# Substitutions in an antibody Fv against a DUF1659 protein

The target was a DUF1659 domain-containing protein from Negativicutes.

Target sequence: MAVKKEALSTKLILKLQKGTNENGQPVYAQRSIGNINPAVSDDDFSAIGEGIGSLQTLPVDSVNRQDQAALVNEG

Starting Fv, numbered sequentially along each chain: VH: EVQLVESGGGLVQPGGSLRLSCAASGYIDKKTILNWVRQAPGKGLEWVGWIITDPPFPTYAADFKRRFTFSLDTSKSTAYLQMNSLRAEDTAVYYCAKTHRRTPGGGPRFDVWGQGTLVTVSS VL: DIQLTQSPSSLSASVGDRVTITCSASQDNGEGVNWYQQKPGKAPKVLIYFTDRLESGVPSRFSGSGSGTDFTLTISSLQPEDFATYYCQQIGITSITFGQGTKVEIK

All structures and outcomes here were computed, and none was measured in an assay.

## 1. VH p.Pro55Arg + VL p.Ile93Val

VH Pro55, in CDR-H2, rested on the target's helical Asp44 and Ile48. VL Ile93, in CDR-L3, touched target Leu14, Arg31, Ile52 and Gln56. The variant came out behind the starting design in the prediction. It could not be placed reliably on the target, and neither substitution could be blamed individually.

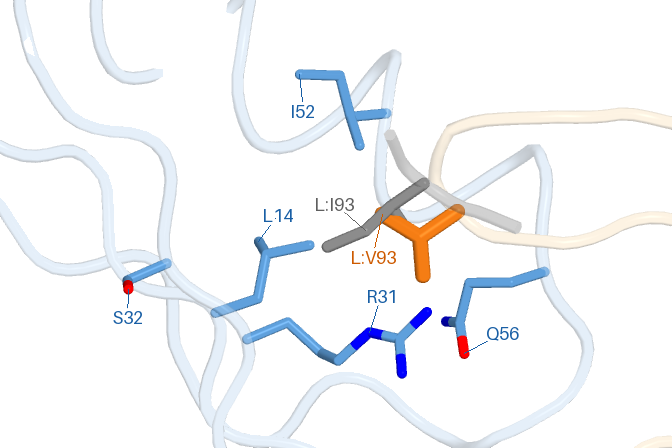
VL p.Ile93Val near target Leu14, Arg31, Ile52 and Gln56, with the old side chain gray, the new one orange and the target blue. Dashes in these pictures mark polar contacts in a single prediction; the text counts only contacts that most of the models share.

## 2. VH p.Arg102Thr

In CDR-H3, VH Arg102 lay against target Ser54 and Thr57, hydrogen-bonding backbone to backbone with Ser54 and also to the Gln56 backbone. The prediction put this variant ahead, making it the incumbent. Threonine kept those interactions, added another bond to the Ser54 backbone and packed against Gln56. A short hydroxyl-bearing side chain probably suited this close approach to the helix end.

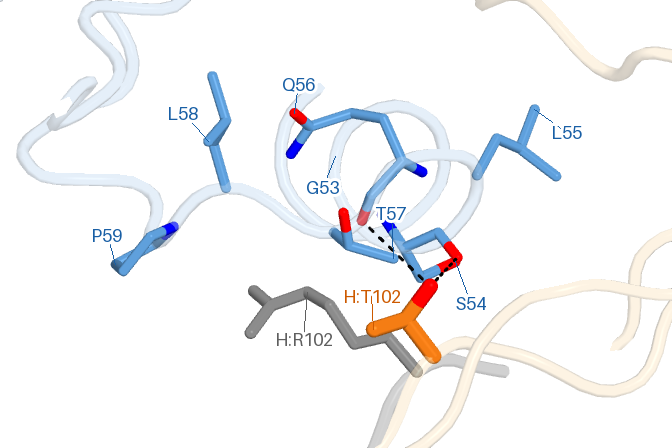
VH p.Arg102Thr beside target Ser54, Gln56 and Thr57.

## 3. VH p.Pro55Gly

This substitution removed the ring that met target Asp44 and Ile48. The variant fell far behind the incumbent, with no dependable binding pose predicted. Glycine offered no side chain for packing and may have loosened the loop.

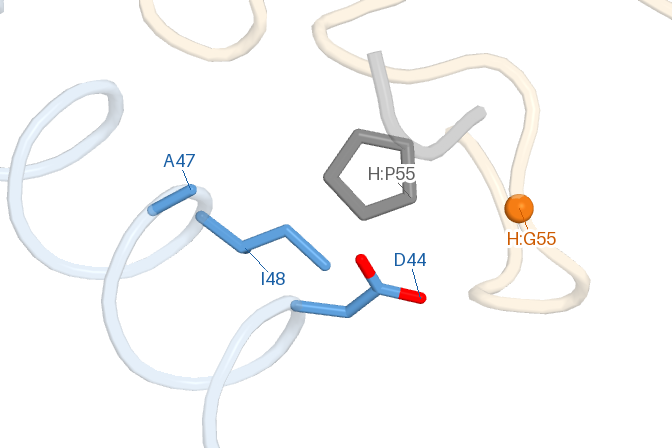
VH p.Pro55Gly near target Asp44, Ala47 and Ile48.

## 4. VH p.Pro55Val

The same proline over target Asp44 and Ile48 became a small, branched hydrophobic residue. This variant came out behind, and its placement was again uncertain. Nonpolar bulk apparently could not replace proline's shape or its restraint on the backbone.

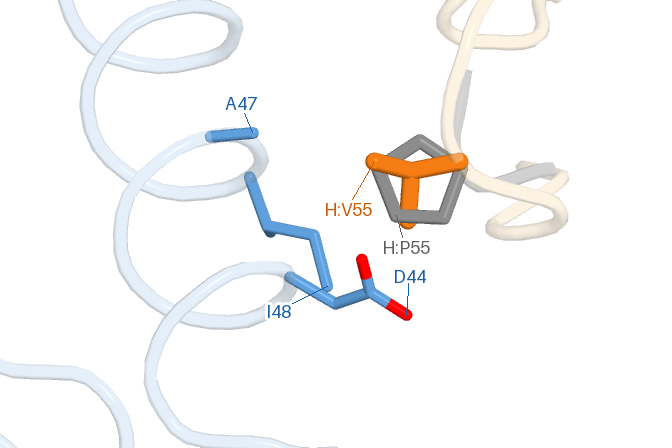
VH p.Pro55Val near target Asp44, Ala47 and Ile48.

## 5. VH p.Pro108Val + VL p.Phe50Tyr

VH Pro108, in CDR-H3, contacted target Leu55, while VL Phe50, in CDR-L2, contacted target Thr57. The pair finished behind in the prediction. Both replacements kept their partners, and VH Arg101 gained a hydrogen bond to target Ser54. However, VH Thr102 lost its bonds to that serine's backbone and VH Ile52 left target Ile52, suggesting an unfavorable shift in fit.

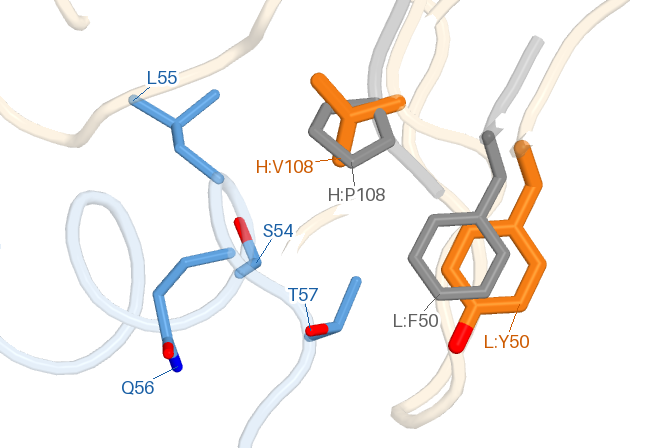
VH p.Pro108Val + VL p.Phe50Tyr around target Leu55 and Thr57.

## 6. VH p.Ile33Asp + VL p.Ile93Arg

VH Ile33, in CDR-H1, touched target Leu55, and VL Ile93 met target Arg31, Ile52 and Gln56. The prediction left the variant far behind, without a trustworthy pose. Burying charges against nonpolar residues, or bringing an arginine near target Arg31, could have been responsible.

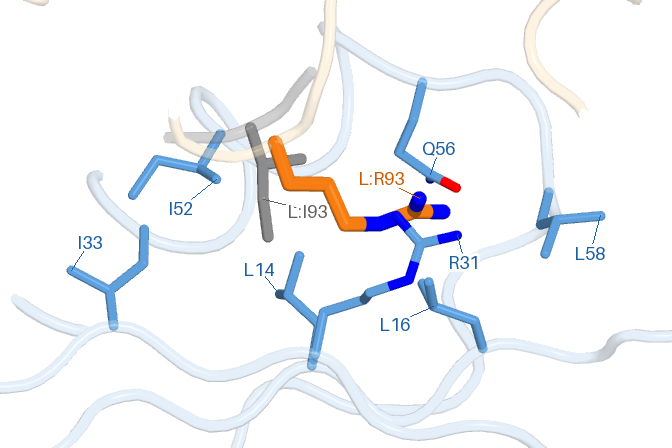
VL p.Ile93Arg, overlaid on the earlier design's pose, near target Arg31, Ile52 and Gln56.

## 7. VH p.Ile52Val

VH Ile52, in CDR-H2, covered Ile48, Gly51 and Ile52 on the target helix. Shortening it put the variant behind. Valine only grazed the isoleucines and no longer reached Gly51, so it probably left the helix face underfilled. Elsewhere, VH Lys31 met target Glu50 and VL Thr94 left target Ile33.

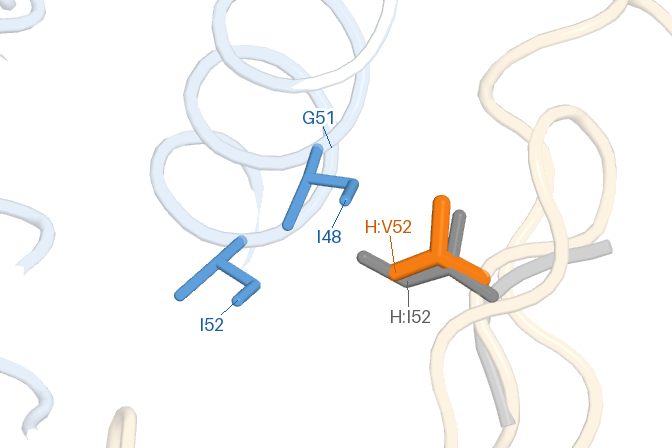
VH p.Ile52Val facing target Ile48, Gly51 and Ile52.

## 8. VH p.Pro108Gly + VL p.Ile91Thr

VH Pro108 and CDR-L3's VL Ile91 both leaned on target Leu55. Their joint replacement came out far behind, and the complex could not be modelled with confidence. Stripping nonpolar surface from around the leucine was a plausible cause.

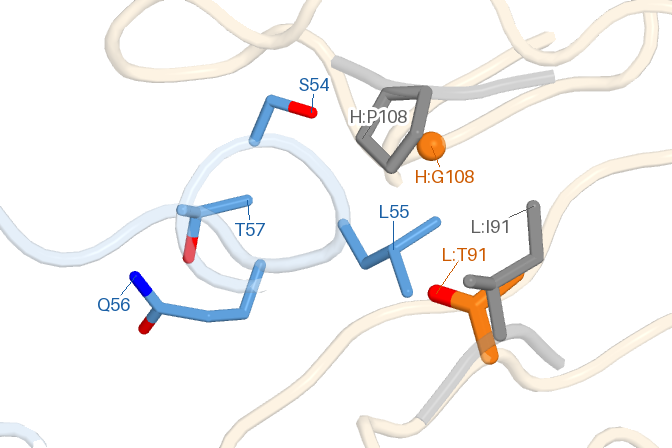
VH p.Pro108Gly + VL p.Ile91Thr around target Leu55.

## 9. VH p.Ile52Leu + VL p.Gly92Ser

VH Ile52 lay on target Ile48, Gly51 and Ile52, whereas VL Gly92, in CDR-L3, had no consistent partner. This variant moved ahead, and both substitutions entered the incumbent. Leucine kept target Ile48 and Gly51, while serine made no stable contact. VH Pro55 gained target Ala47, and VL Ile93 took over target Ile33 from VL Thr94. The helix may have seated better, though neither substitution was tested alone.

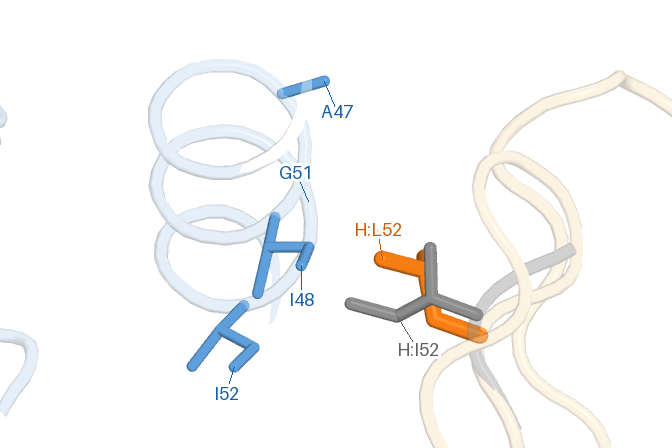
VH p.Ile52Leu against target Ala47, Ile48, Gly51 and Ile52.

## 10. VH p.Thr99Val + VH p.Gly107Pro

Within CDR-H3, VH Thr99 touched target Leu55 and VH Gly107 only brushed target Thr57. The pair came out ahead and was carried forward. Valine stayed on Leu55 and proline packed against Thr57, although VH Phe57 left target Ile52 and VH Thr102 lost some hydrogen bonding. A less polar neighbor for the leucine, a stiffer loop, or both may have outweighed those losses.

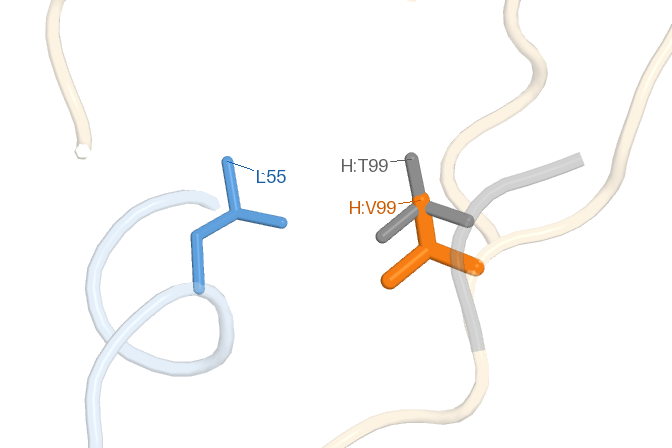
VH p.Thr99Val beside target Leu55.

## 11. VH p.Pro104Glu

VH Pro104, in CDR-H3, made no lasting contact with the target. The prediction placed the variant ahead, and it became the incumbent. Glutamate also had no steady partner, so any benefit was probably indirect. VH Thr102 regained a bond to the target Ser54 backbone, VH Phe57 returned to target Ile52 and VL Ile93 met target Gln56, while VL Ile91 left target Leu55.

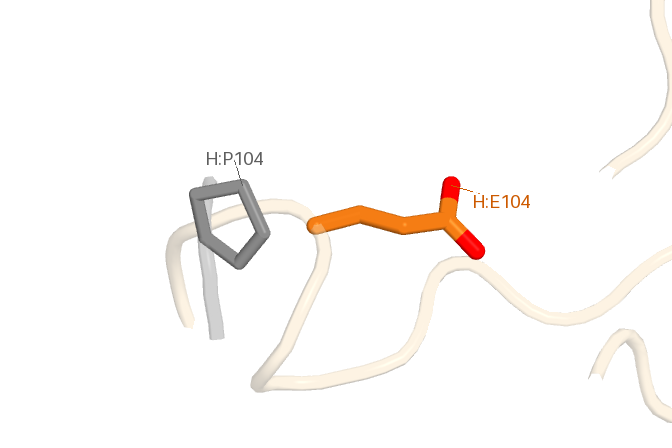
VH p.Pro104Glu, with no target residue close enough to be drawn.

## 12. VH p.Pro108Ala

This substitution trimmed the proline beside target Leu55. The variant finished about level, so the incumbent stayed. Alanine still reached the leucine, VH Leu52 gained target Ile52, and VH Thr102 recovered packing and hydrogen bonding with target Gln56. A methyl group seemed sufficient here.

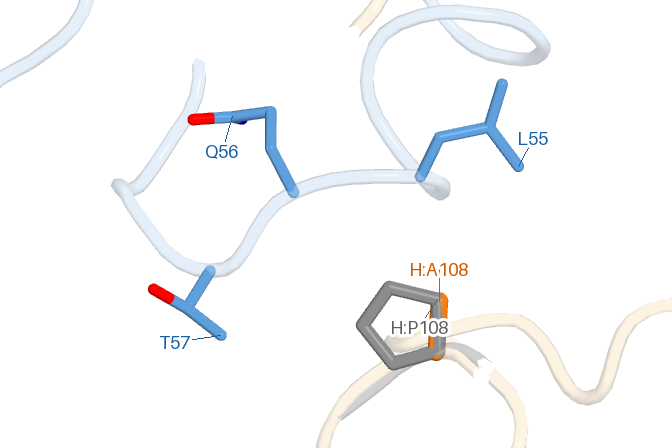
VH p.Pro108Ala near target Leu55, Gln56 and Thr57.

## 13. VH p.Leu52Val + VH p.Phe57Leu

VH Leu52 touched target Ile48 and Gly51, and its CDR-H2 neighbor VH Phe57 spanned target Ile36, Ile48 and Ile52. The variant dropped far behind in the prediction. Valine merely skimmed target Ile52, the new leucine held only target Ile48, and VH Pro55 lost target Ala47. Together, the smaller side chains probably covered too little of this hydrophobic patch.

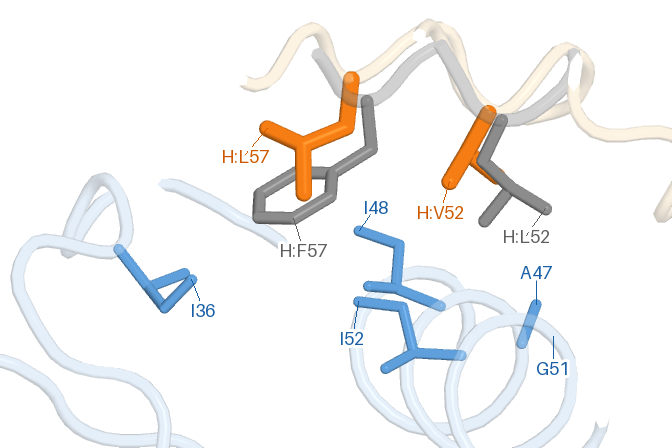
VH p.Leu52Val + VH p.Phe57Leu facing target Ile36, Ile48, Gly51 and Ile52.

## 14. VH p.Phe57Trp

The ring spanning target Ile36, Ile48 and Ile52 was enlarged. The result was roughly a tie, and phenylalanine was retained. Tryptophan kept Ile36 and Ile48 but missed Ile52, and VH Pro55 lost target Ala47. The larger aromatic apparently fitted without adding anything useful.

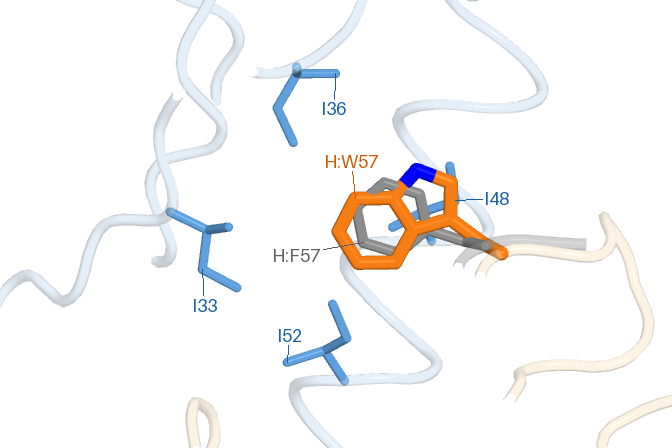
VH p.Phe57Trp near target Ile33, Ile36, Ile48 and Ile52.

## 15. VH p.Pro55Tyr + VH p.Phe57Val

VH Pro55 sat on target Asp44, Ala47 and Ile48, and VH Phe57 on target Ile36, Ile48 and Ile52. This combination came out far behind. Tyrosine exchanged Ala47 for target Val40, and valine kept only Ile48. VL Ile91 regained target Leu55, but that seemingly could not offset losing proline's shape and phenylalanine's reach.

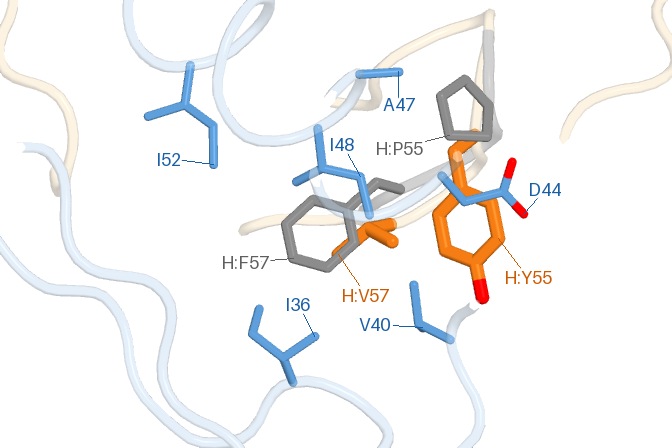
VH p.Pro55Tyr + VH p.Phe57Val near target Ile36, Val40, Asp44 and Ile48.

## 16. VH p.Thr102Pro + VH p.Pro107Arg

VH Thr102 hydrogen-bonded to the target Ser54 backbone and, like VH Pro107, touched target Thr57. The variant trailed far behind the incumbent. Arginine kept Thr57 and VL Ile91 regained target Leu55, but the new proline only rested on Ser54. Lacking both a backbone NH and a hydroxyl, it could not reproduce threonine's hydrogen bonds, which likely contributed.

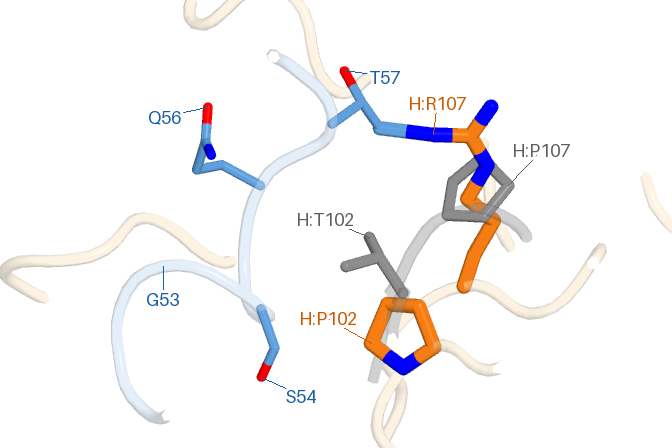
VH p.Thr102Pro + VH p.Pro107Arg beside target Ser54, Gln56 and Thr57.

## 17. VH p.Trp50Val

VH Trp50, in CDR-H2, bordered target Leu55. The prediction had the variant about even with the incumbent, which remained in place. Valine made no steady contact, suggesting that the leucine's other neighbors were enough.

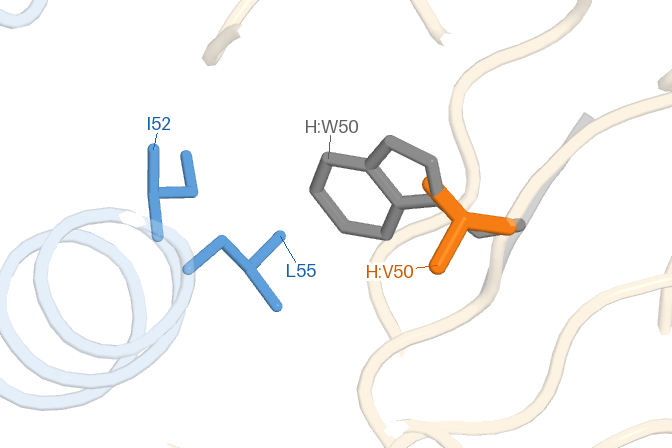
VH p.Trp50Val near target Ile52 and Leu55.

## The final design and what the predictions favored

Variant 11 was the best overall, far ahead of the start, with a moderately confident predicted interface. It carried VH p.Ile52Leu + p.Thr99Val + p.Arg102Thr + p.Pro104Glu + p.Gly107Pro and VL p.Gly92Ser.

Final sequences: VH: EVQLVESGGGLVQPGGSLRLSCAASGYIDKKTILNWVRQAPGKGLEWVGWILTDPPFPTYAADFKRRFTFSLDTSKSTAYLQMNSLRAEDTAVYYCAKVHRTTEGGPPRFDVWGQGTLVTVSS VL: DIQLTQSPSSLSASVGDRVTITCSASQDNGEGVNWYQQKPGKAPKVLIYFTDRLESGVPSRFSGSGSGTDFTLTISSLQPEDFATYYCQQISITSITFGQGTKVEIK

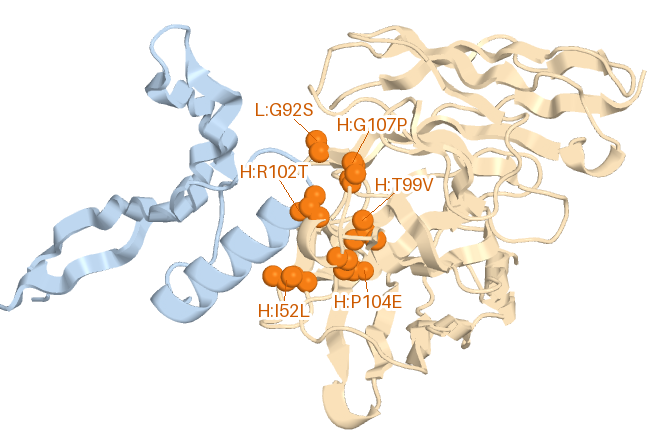
The final complex, with the target pale blue, the binder pale orange and side chains differing from the start as orange spheres.

Along the target's Asp44–Ile52 helix face and nearby Ile36, the predictions favored broad hydrophobic cover: proline at VH 55, leucine or isoleucine at VH 52, and an aromatic at VH 57. Around target Leu55 they favored nonpolar neighbors, such as VH Ile33, VH Val99 and proline or alanine at VH 108, while VH Trp50 was replaceable.

At target Ser54–Thr57, the preferred design paired the hydrogen bonds of VH Thr102 and the unaltered VL Glu31 with packing from VH Pro107 and VL Phe50. VL Ile93 covered target Arg31, Ile33 and Ile52.

The predictions argued against replacing VH Pro55 or shortening VH 52. On the less certain evidence of paired substitutions, they also disfavored shrinking VH 57, placing proline at VH 102, and putting charged or polar residues against the target's hydrophobic patches.